Antibody Fv variants against an LXG domain-containing protein from Ligilactobacillus equi

This site asked a binder to cover greasy and charged surface at once. On the mostly helical target, L7, M11, L139, L142 and M143 offered hydrophobic side chains, while R12 carried a positive charge and D19 and E22 negative ones. All structures and binding effects described here were computed, and none was measured.

Target sequence: MAKRANLGIYMRTLSQVIDTTEQMGERLNPYFEDVKAQTQGQKELTAEDFATIQKNFHDGVVLYEANAKGLAEVQAPIQVIGMHKLLVAAYRDFYQGCVQMDASLDYQAHSVDQATFEAAEDQQTQAMDKVSSQVQRILRKLM

Starting Fv: VH: EVQLLESGGGLVQPGGSLRLSCAASGFTLSDYDMNWVRQAPGKGLEWVSSIEVDSDHTYYADSVKGRFTISRDNSKNTLYLQMNSLRAEDTAVYYCAGLDPKTDEEVWGQGTTVTVSS VL: DIQMTQSPSSLSASVGDRVTITCRSSQRVALSVNWYQQKPGKAPKLLIFVAFVLDSGVPSRFRGSGSETDFTLTISGLQPEDSATYYCQQDRTKPQTFGGGTKVEIK

Predicted starting complex, target first:
Amino acid sequence: MAKRANLGIYMRTLSQVIDTTEQMGERLNPYFEDVKAQTQGQKELTAEDFATIQKNFHDGVVLYEANAKGLAEVQAPIQVIGMHKLLVAAYRDFYQGCVQMDASLDYQAHSVDQATFEAAEDQQTQAMDKVSSQVQRILRKLM
Amino acid sequence: EVQLLESGGGLVQPGGSLRLSCAASGFTLSDYDMNWVRQAPGKGLEWVSSIEVDSDHTYYADSVKGRFTISRDNSKNTLYLQMNSLRAEDTAVYYCAGLDPKTDEEVWGQGTTVTVSS
Amino acid sequence: DIQMTQSPSSLSASVGDRVTITCRSSQRVALSVNWYQQKPGKAPKLLIFVAFVLDSGVPSRFRGSGSETDFTLTISGLQPEDSATYYCQQDRTKPQTFGGGTKVEIK
């Protein structure tokens, strides 16, 4: 029988997901911009660049998967159960967008499928807007 | 039930060394993020060093980097702070503290006093 | 490193008063701010974590608020046992830095 949600455990989980998502986003942004520049014909990335991007994008996918799982597993306070379910769904959509973006790169051929990359970018942006919205709703209810 | 007890403080001359110990009881120390925090007489709290759960990655304040080493001995359930090249400004009460990520419980020791004086 | 600027450095208030202590971070820390109470000769005691969540056993007269860079600790209905020094701390980014402290004295 699962225990009732502890506000402290829930808020530490939510806060950690917020912090690590933002920190990883800051870490990945220069690599994202490099790939985007190549898709636009503004830059040609070397084999070494692709190896570095691969490492960083993989680390991001691993982190976002762990966060999505942590959010799905934590028990939300009764006052925010509905908002939390929407948050879990939105975060999973964000994670899937990150997986799709990583898949748009061919690390052996040093190429990027532009259509897949752009679709993944749109998915991540739309999902993160929903994540931010649900986080704000949850905070307004609990704070 | 869960306790931290610091020891190893004392009076030492500038340039000397001390090793602080922090014995944990009621929990497994390697399951916690562990920290050393110090407080100079009449001053505020200053974070000194951390060792992460499981990974054993270590972190140091700039003021102690290169002189202090945090470590733990899991067989003795004890955290250590090796302090070398001690300076007058290292004079403080040193606390060990940990956070249990499973229970959100935070545990502090009572502190041990290090005095660095000629 | 993220610096935590705490104000005031000291205050004097009467039993029953409402006091407010502020803490500002040099970088965004979202909700990752803790508040500690320390009495002379004692280890710090956690009061509030994640900006607003009371630790177990902490009286409801304590309240944390804020997000991003600006945080407050409010004591409503100050009691004699609240005479202490209060510290904010960010724990989003290592090193986990403390504010300079606020000494609260009872008139």

Numbering is sequential along each chain. Binder residues are marked heavy or light, and all others belong to the target. At the start, light L31, V50, F52 and V53 covered the hydrophobic patch, light R28 and R92 faced the acids, and heavy L99, heavy D104 and light F49 gathered around R12.

1. Light F49A reduced predicted binding. This framework phenylalanine had rested against G8 and R12, and with alanine the complex could not be placed reliably. Losing the ring's broad surface may have mattered in this starting background.

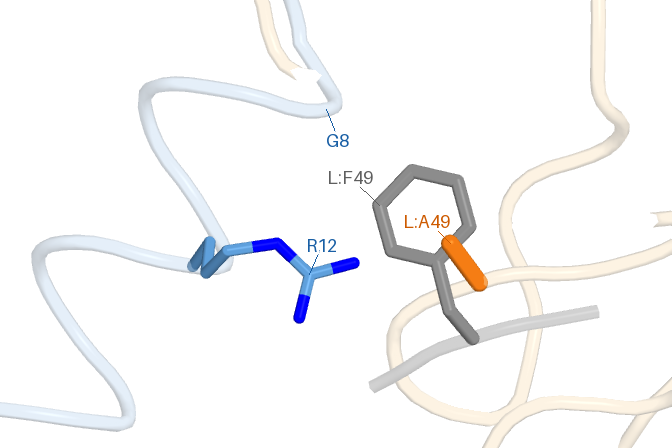
Light F49A near target G8 and R12, with the old side chain gray, the new one orange and target residues blue. Each close-up shows one of several predicted models, with close polar atoms joined by dashes; the text follows the consensus of the predictions, so the two can differ.

2. Light T93I ranked lower than the starting design. The CDR-L3 threonine had only grazed Q23, and the variant gave no dependable binding geometry. Isoleucine lacks a hydroxyl and may suit a glutamine neighbor poorly, although so faint a contact explained little.

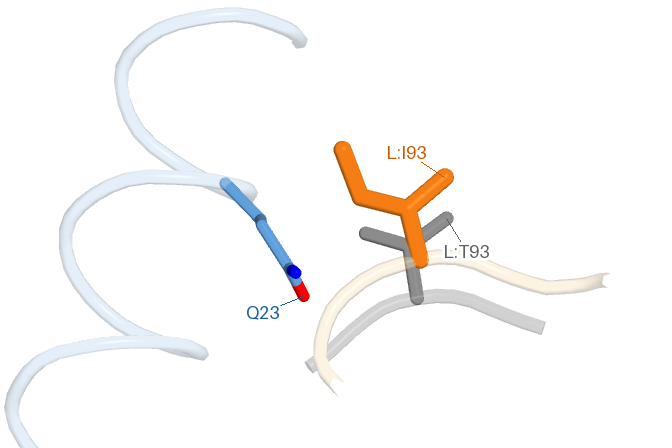
Light T93I with target Q23.

3. Heavy D104Q + light S32G + light F49L was predicted to diminish binding. Heavy D104 in CDR-H3 had formed a salt bridge with R12, light S32 in CDR-L1 had hydrogen-bonded to S15 and D19, and light F49 had covered G8 and R12. A charge, a hydroxyl and a ring disappeared together. The resulting arrangement was uncertain, and no single replacement could be blamed.

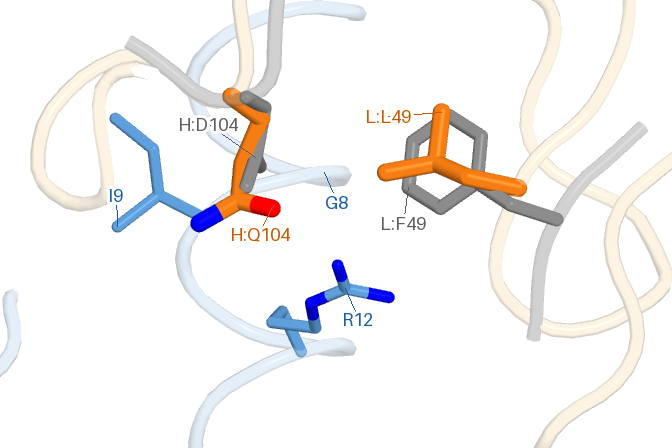
Heavy D104Q and light F49L with target G8, I9 and R12.

4. Heavy P101K improved predicted binding by a large margin and became the incumbent. The CDR-H3 proline had made no lasting target contact, and lysine merely brushed I9. Elsewhere, heavy D104 gained contact with G8, and light V50 with S15. Removing proline's backbone constraint may have let the loop settle better, since lysine's own contact seemed too slight to explain the gain.

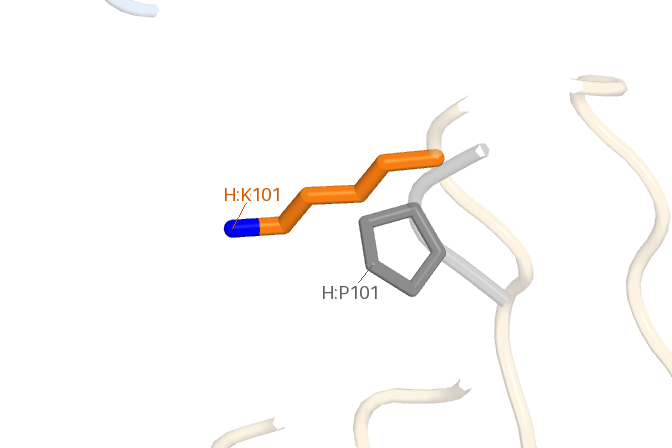
Heavy P101K, with no target residue close enough to be drawn.

5. Heavy K101R + light V50S + light T93I ranked far lower. In the incumbent, heavy K101 skimmed I9, light V50 in CDR-L2 lay against M11, R12 and S15, and light T93 now hydrogen-bonded to Q23. No trustworthy complex emerged. Serine put a polar group beside methionine, and isoleucine could not keep the hydrogen bond. Only light T93I had been unfavorable alone, so the shares of the loss remained unclear.

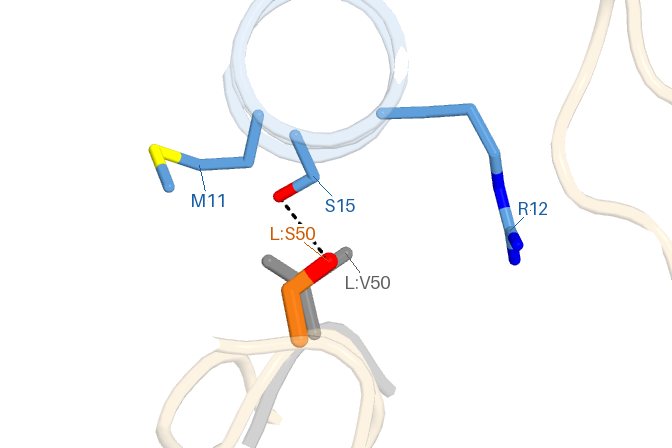
Light V50S with target M11, R12 and S15.

6. With heavy T103I, predicted binding was improved, and the replacement was carried forward. Threonine and isoleucine at this CDR-H3 position both made only glancing contact with I9, but heavy K101 now leaned on R12. Isoleucine keeps threonine's branching while shedding its polarity, which may have helped position the loop.

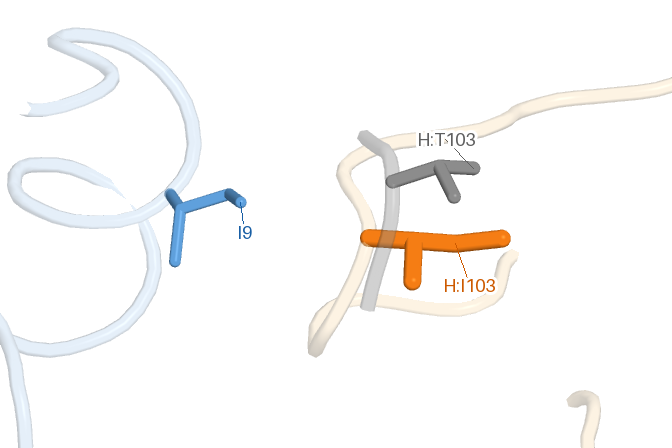
Heavy T103I with target I9.

7. Light R28M lowered predicted binding. The CDR-L1 arginine had formed a salt bridge with E22, whereas methionine found no consistent partner. The hydrogen bond from light T93 to Q23 also vanished. Methionine is long and flexible but neutral, so this acidic part of the site appeared to need the charge.

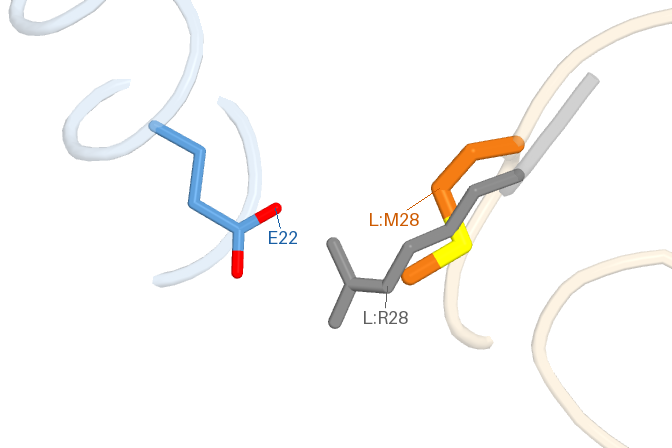
Light R28M with target E22.

8. Heavy D104E ranked below the incumbent. Like aspartate, glutamate contacted G8, I9 and R12 and formed a salt bridge with R12, and light D91 gained its own salt bridge to that arginine. These contacts did not explain the decline. The extra methylene may have been awkward to accommodate.

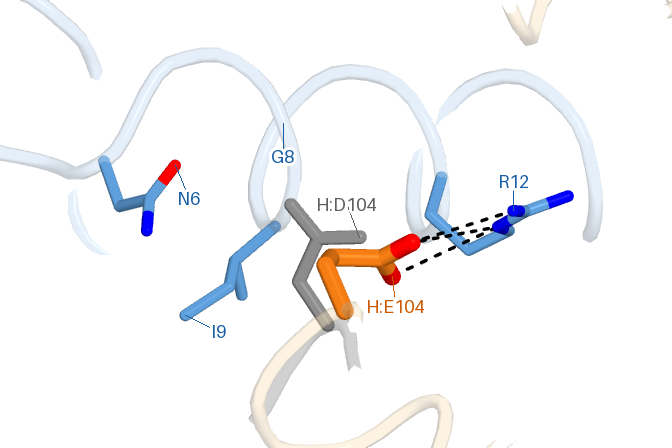
Heavy D104E with target N6, G8, I9 and R12.

9. Heavy D54S + heavy D104N + light L31I was predicted to boost binding, and all three entered the incumbent. Heavy position 54 in CDR-H2 had no sustained target contact before or after. Heavy N104 stayed against G8 and R12, lost I9, and exchanged the salt bridge for a hydrogen bond to R12. Light I31 in CDR-L1 kept leucine's contacts with L139 and M143 and added S15, while light S32 lost its hydrogen bond to S15. Credit could not be divided, but the salt bridge from heavy 104 was evidently dispensable in this combination.

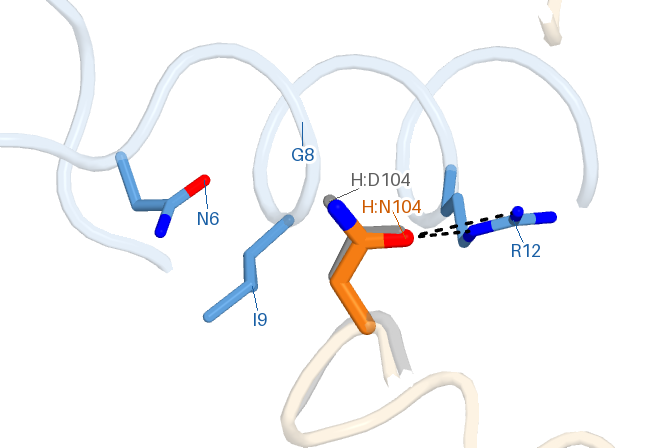
Heavy D104N with target N6, G8, I9 and R12.

10. Light V50A left predicted binding essentially unchanged, and valine stayed. By now valine packed only against M11. Alanine preserved that contact, and heavy N104 regained I9. A small nonpolar side chain seemed sufficient here.

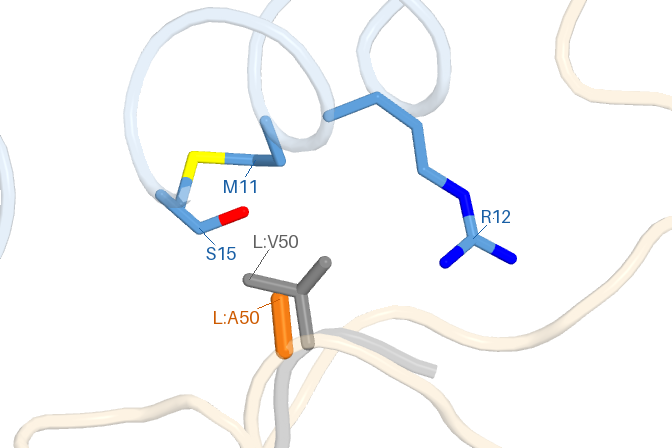
Light V50A with target M11, R12 and S15.

11. Light D55E ranked about level with the incumbent and was not kept. Neither acid at this CDR-L2 position engaged the target steadily, so lengthening the side chain while keeping its charge probably had little to act on.

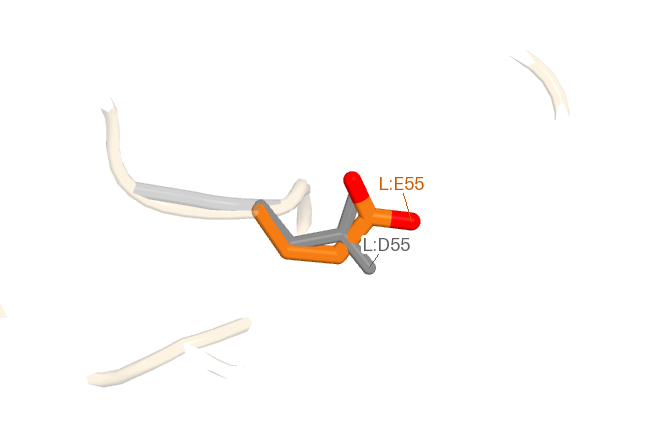
Light D55E, with no target residue close enough to be drawn.

12. Under light F49S, predicted binding held roughly steady, and phenylalanine remained. Serine gave up the ring's packing against G8 and R12 and only grazed the arginine. However, light F52 gained contact with L7, and light D91 formed a salt bridge with R12. These gains may have compensated. The contrast with light F49A could reflect either serine itself or the replacements adopted in between.

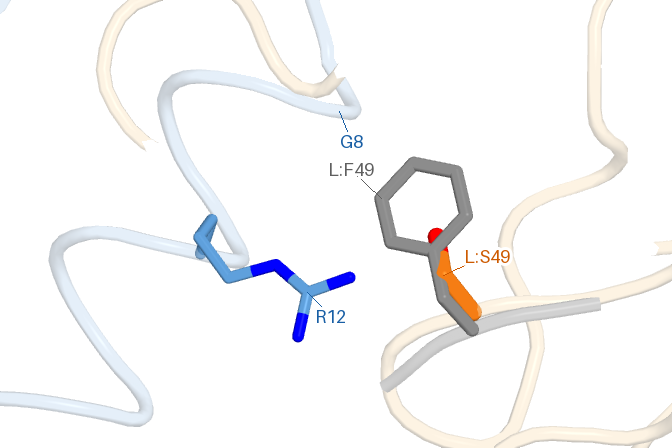
Light F49S with target G8 and R12.

13. Heavy K101R, this time alone, made no appreciable difference to predicted binding, so lysine was retained. Both side chains packed against R12, although arginine brought its positive charge close to the target's. That apparent tolerance suggested that the light replacements had driven the loss in variant 5, though the background differed.

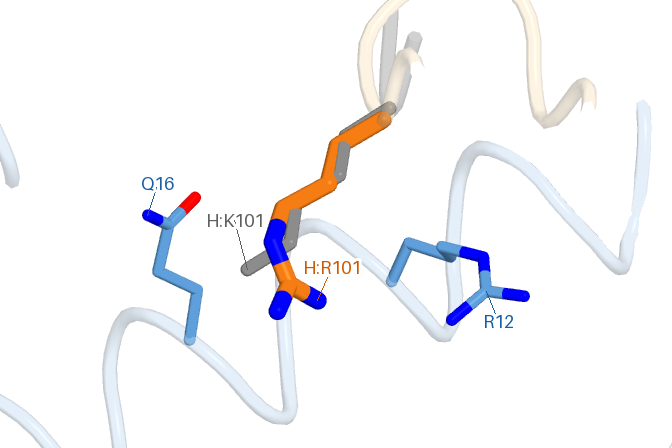
Heavy K101R with target R12 and Q16.

14. Heavy K101Y was predicted to diminish binding. Tyrosine still lay against R12, but light T93 lost its hydrogen bond to Q23. A rigid ring may have shifted the Fv where flexible lysine and arginine could adapt. Removing the like charge brought no net benefit.

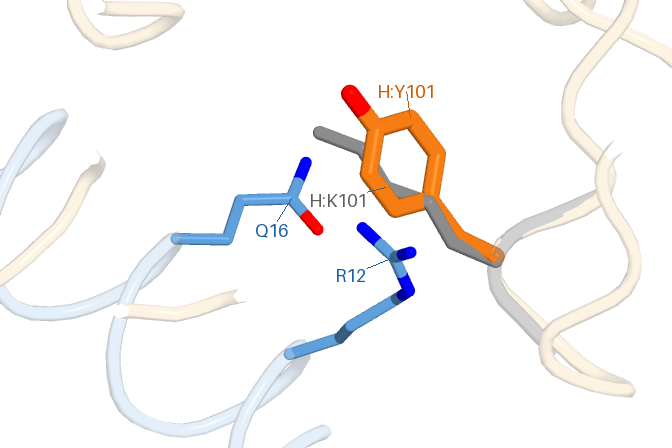
Heavy K101Y with target R12 and Q16.

The best design overall was variant 9, carrying heavy D54S + heavy P101K + heavy T103I + heavy D104N + light L31I. It ranked far higher than the start, and its interface was predicted with confidence.

Final Fv: VH: EVQLLESGGGLVQPGGSLRLSCAASGFTLSDYDMNWVRQAPGKGLEWVSSIEVSSDHTYYADSVKGRFTISRDNSKNTLYLQMNSLRAEDTAVYYCAGLDKKINEEVWGQGTTVTVSS VL: DIQMTQSPSSLSASVGDRVTITCRSSQRVAISVNWYQQKPGKAPKLLIFVAFVLDSGVPSRFRGSGSETDFTLTISGLQPEDSATYYCQQDRTKPQTFGGGTKVEIK

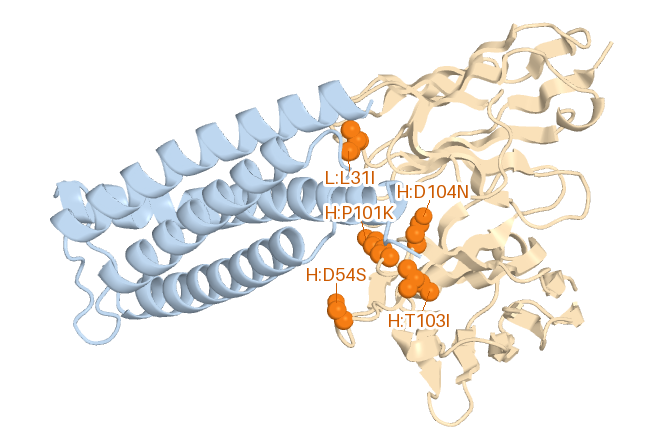
The whole final complex, with the target pale blue, the binder pale orange and side chains that differ from the start as orange spheres.

The predictions favored surrounding R12 with heavy L99, a long, flexible lysine or arginine at heavy 101, and a short polar residue at heavy 104, with isoleucine at heavy 103 nearby. Light F49 also covered R12, but serine could substitute in the improved background. The hydrophobic patch was served by light I31, F52 and V53, the latter two never varied, and by valine or alanine at light 50. The polar stretch favored positive charge at light 28 for E22 and a hydrogen-bonding side chain at light 93 for Q23. Light S32 bonded to D19, and the unvaried light R92 paired with D19 and E22. The choices to avoid, as modelled, were proline or tyrosine at heavy 101, glutamate at heavy 104, methionine at light 28, isoleucine at light 93 and, at least in the starting background, alanine at light 49.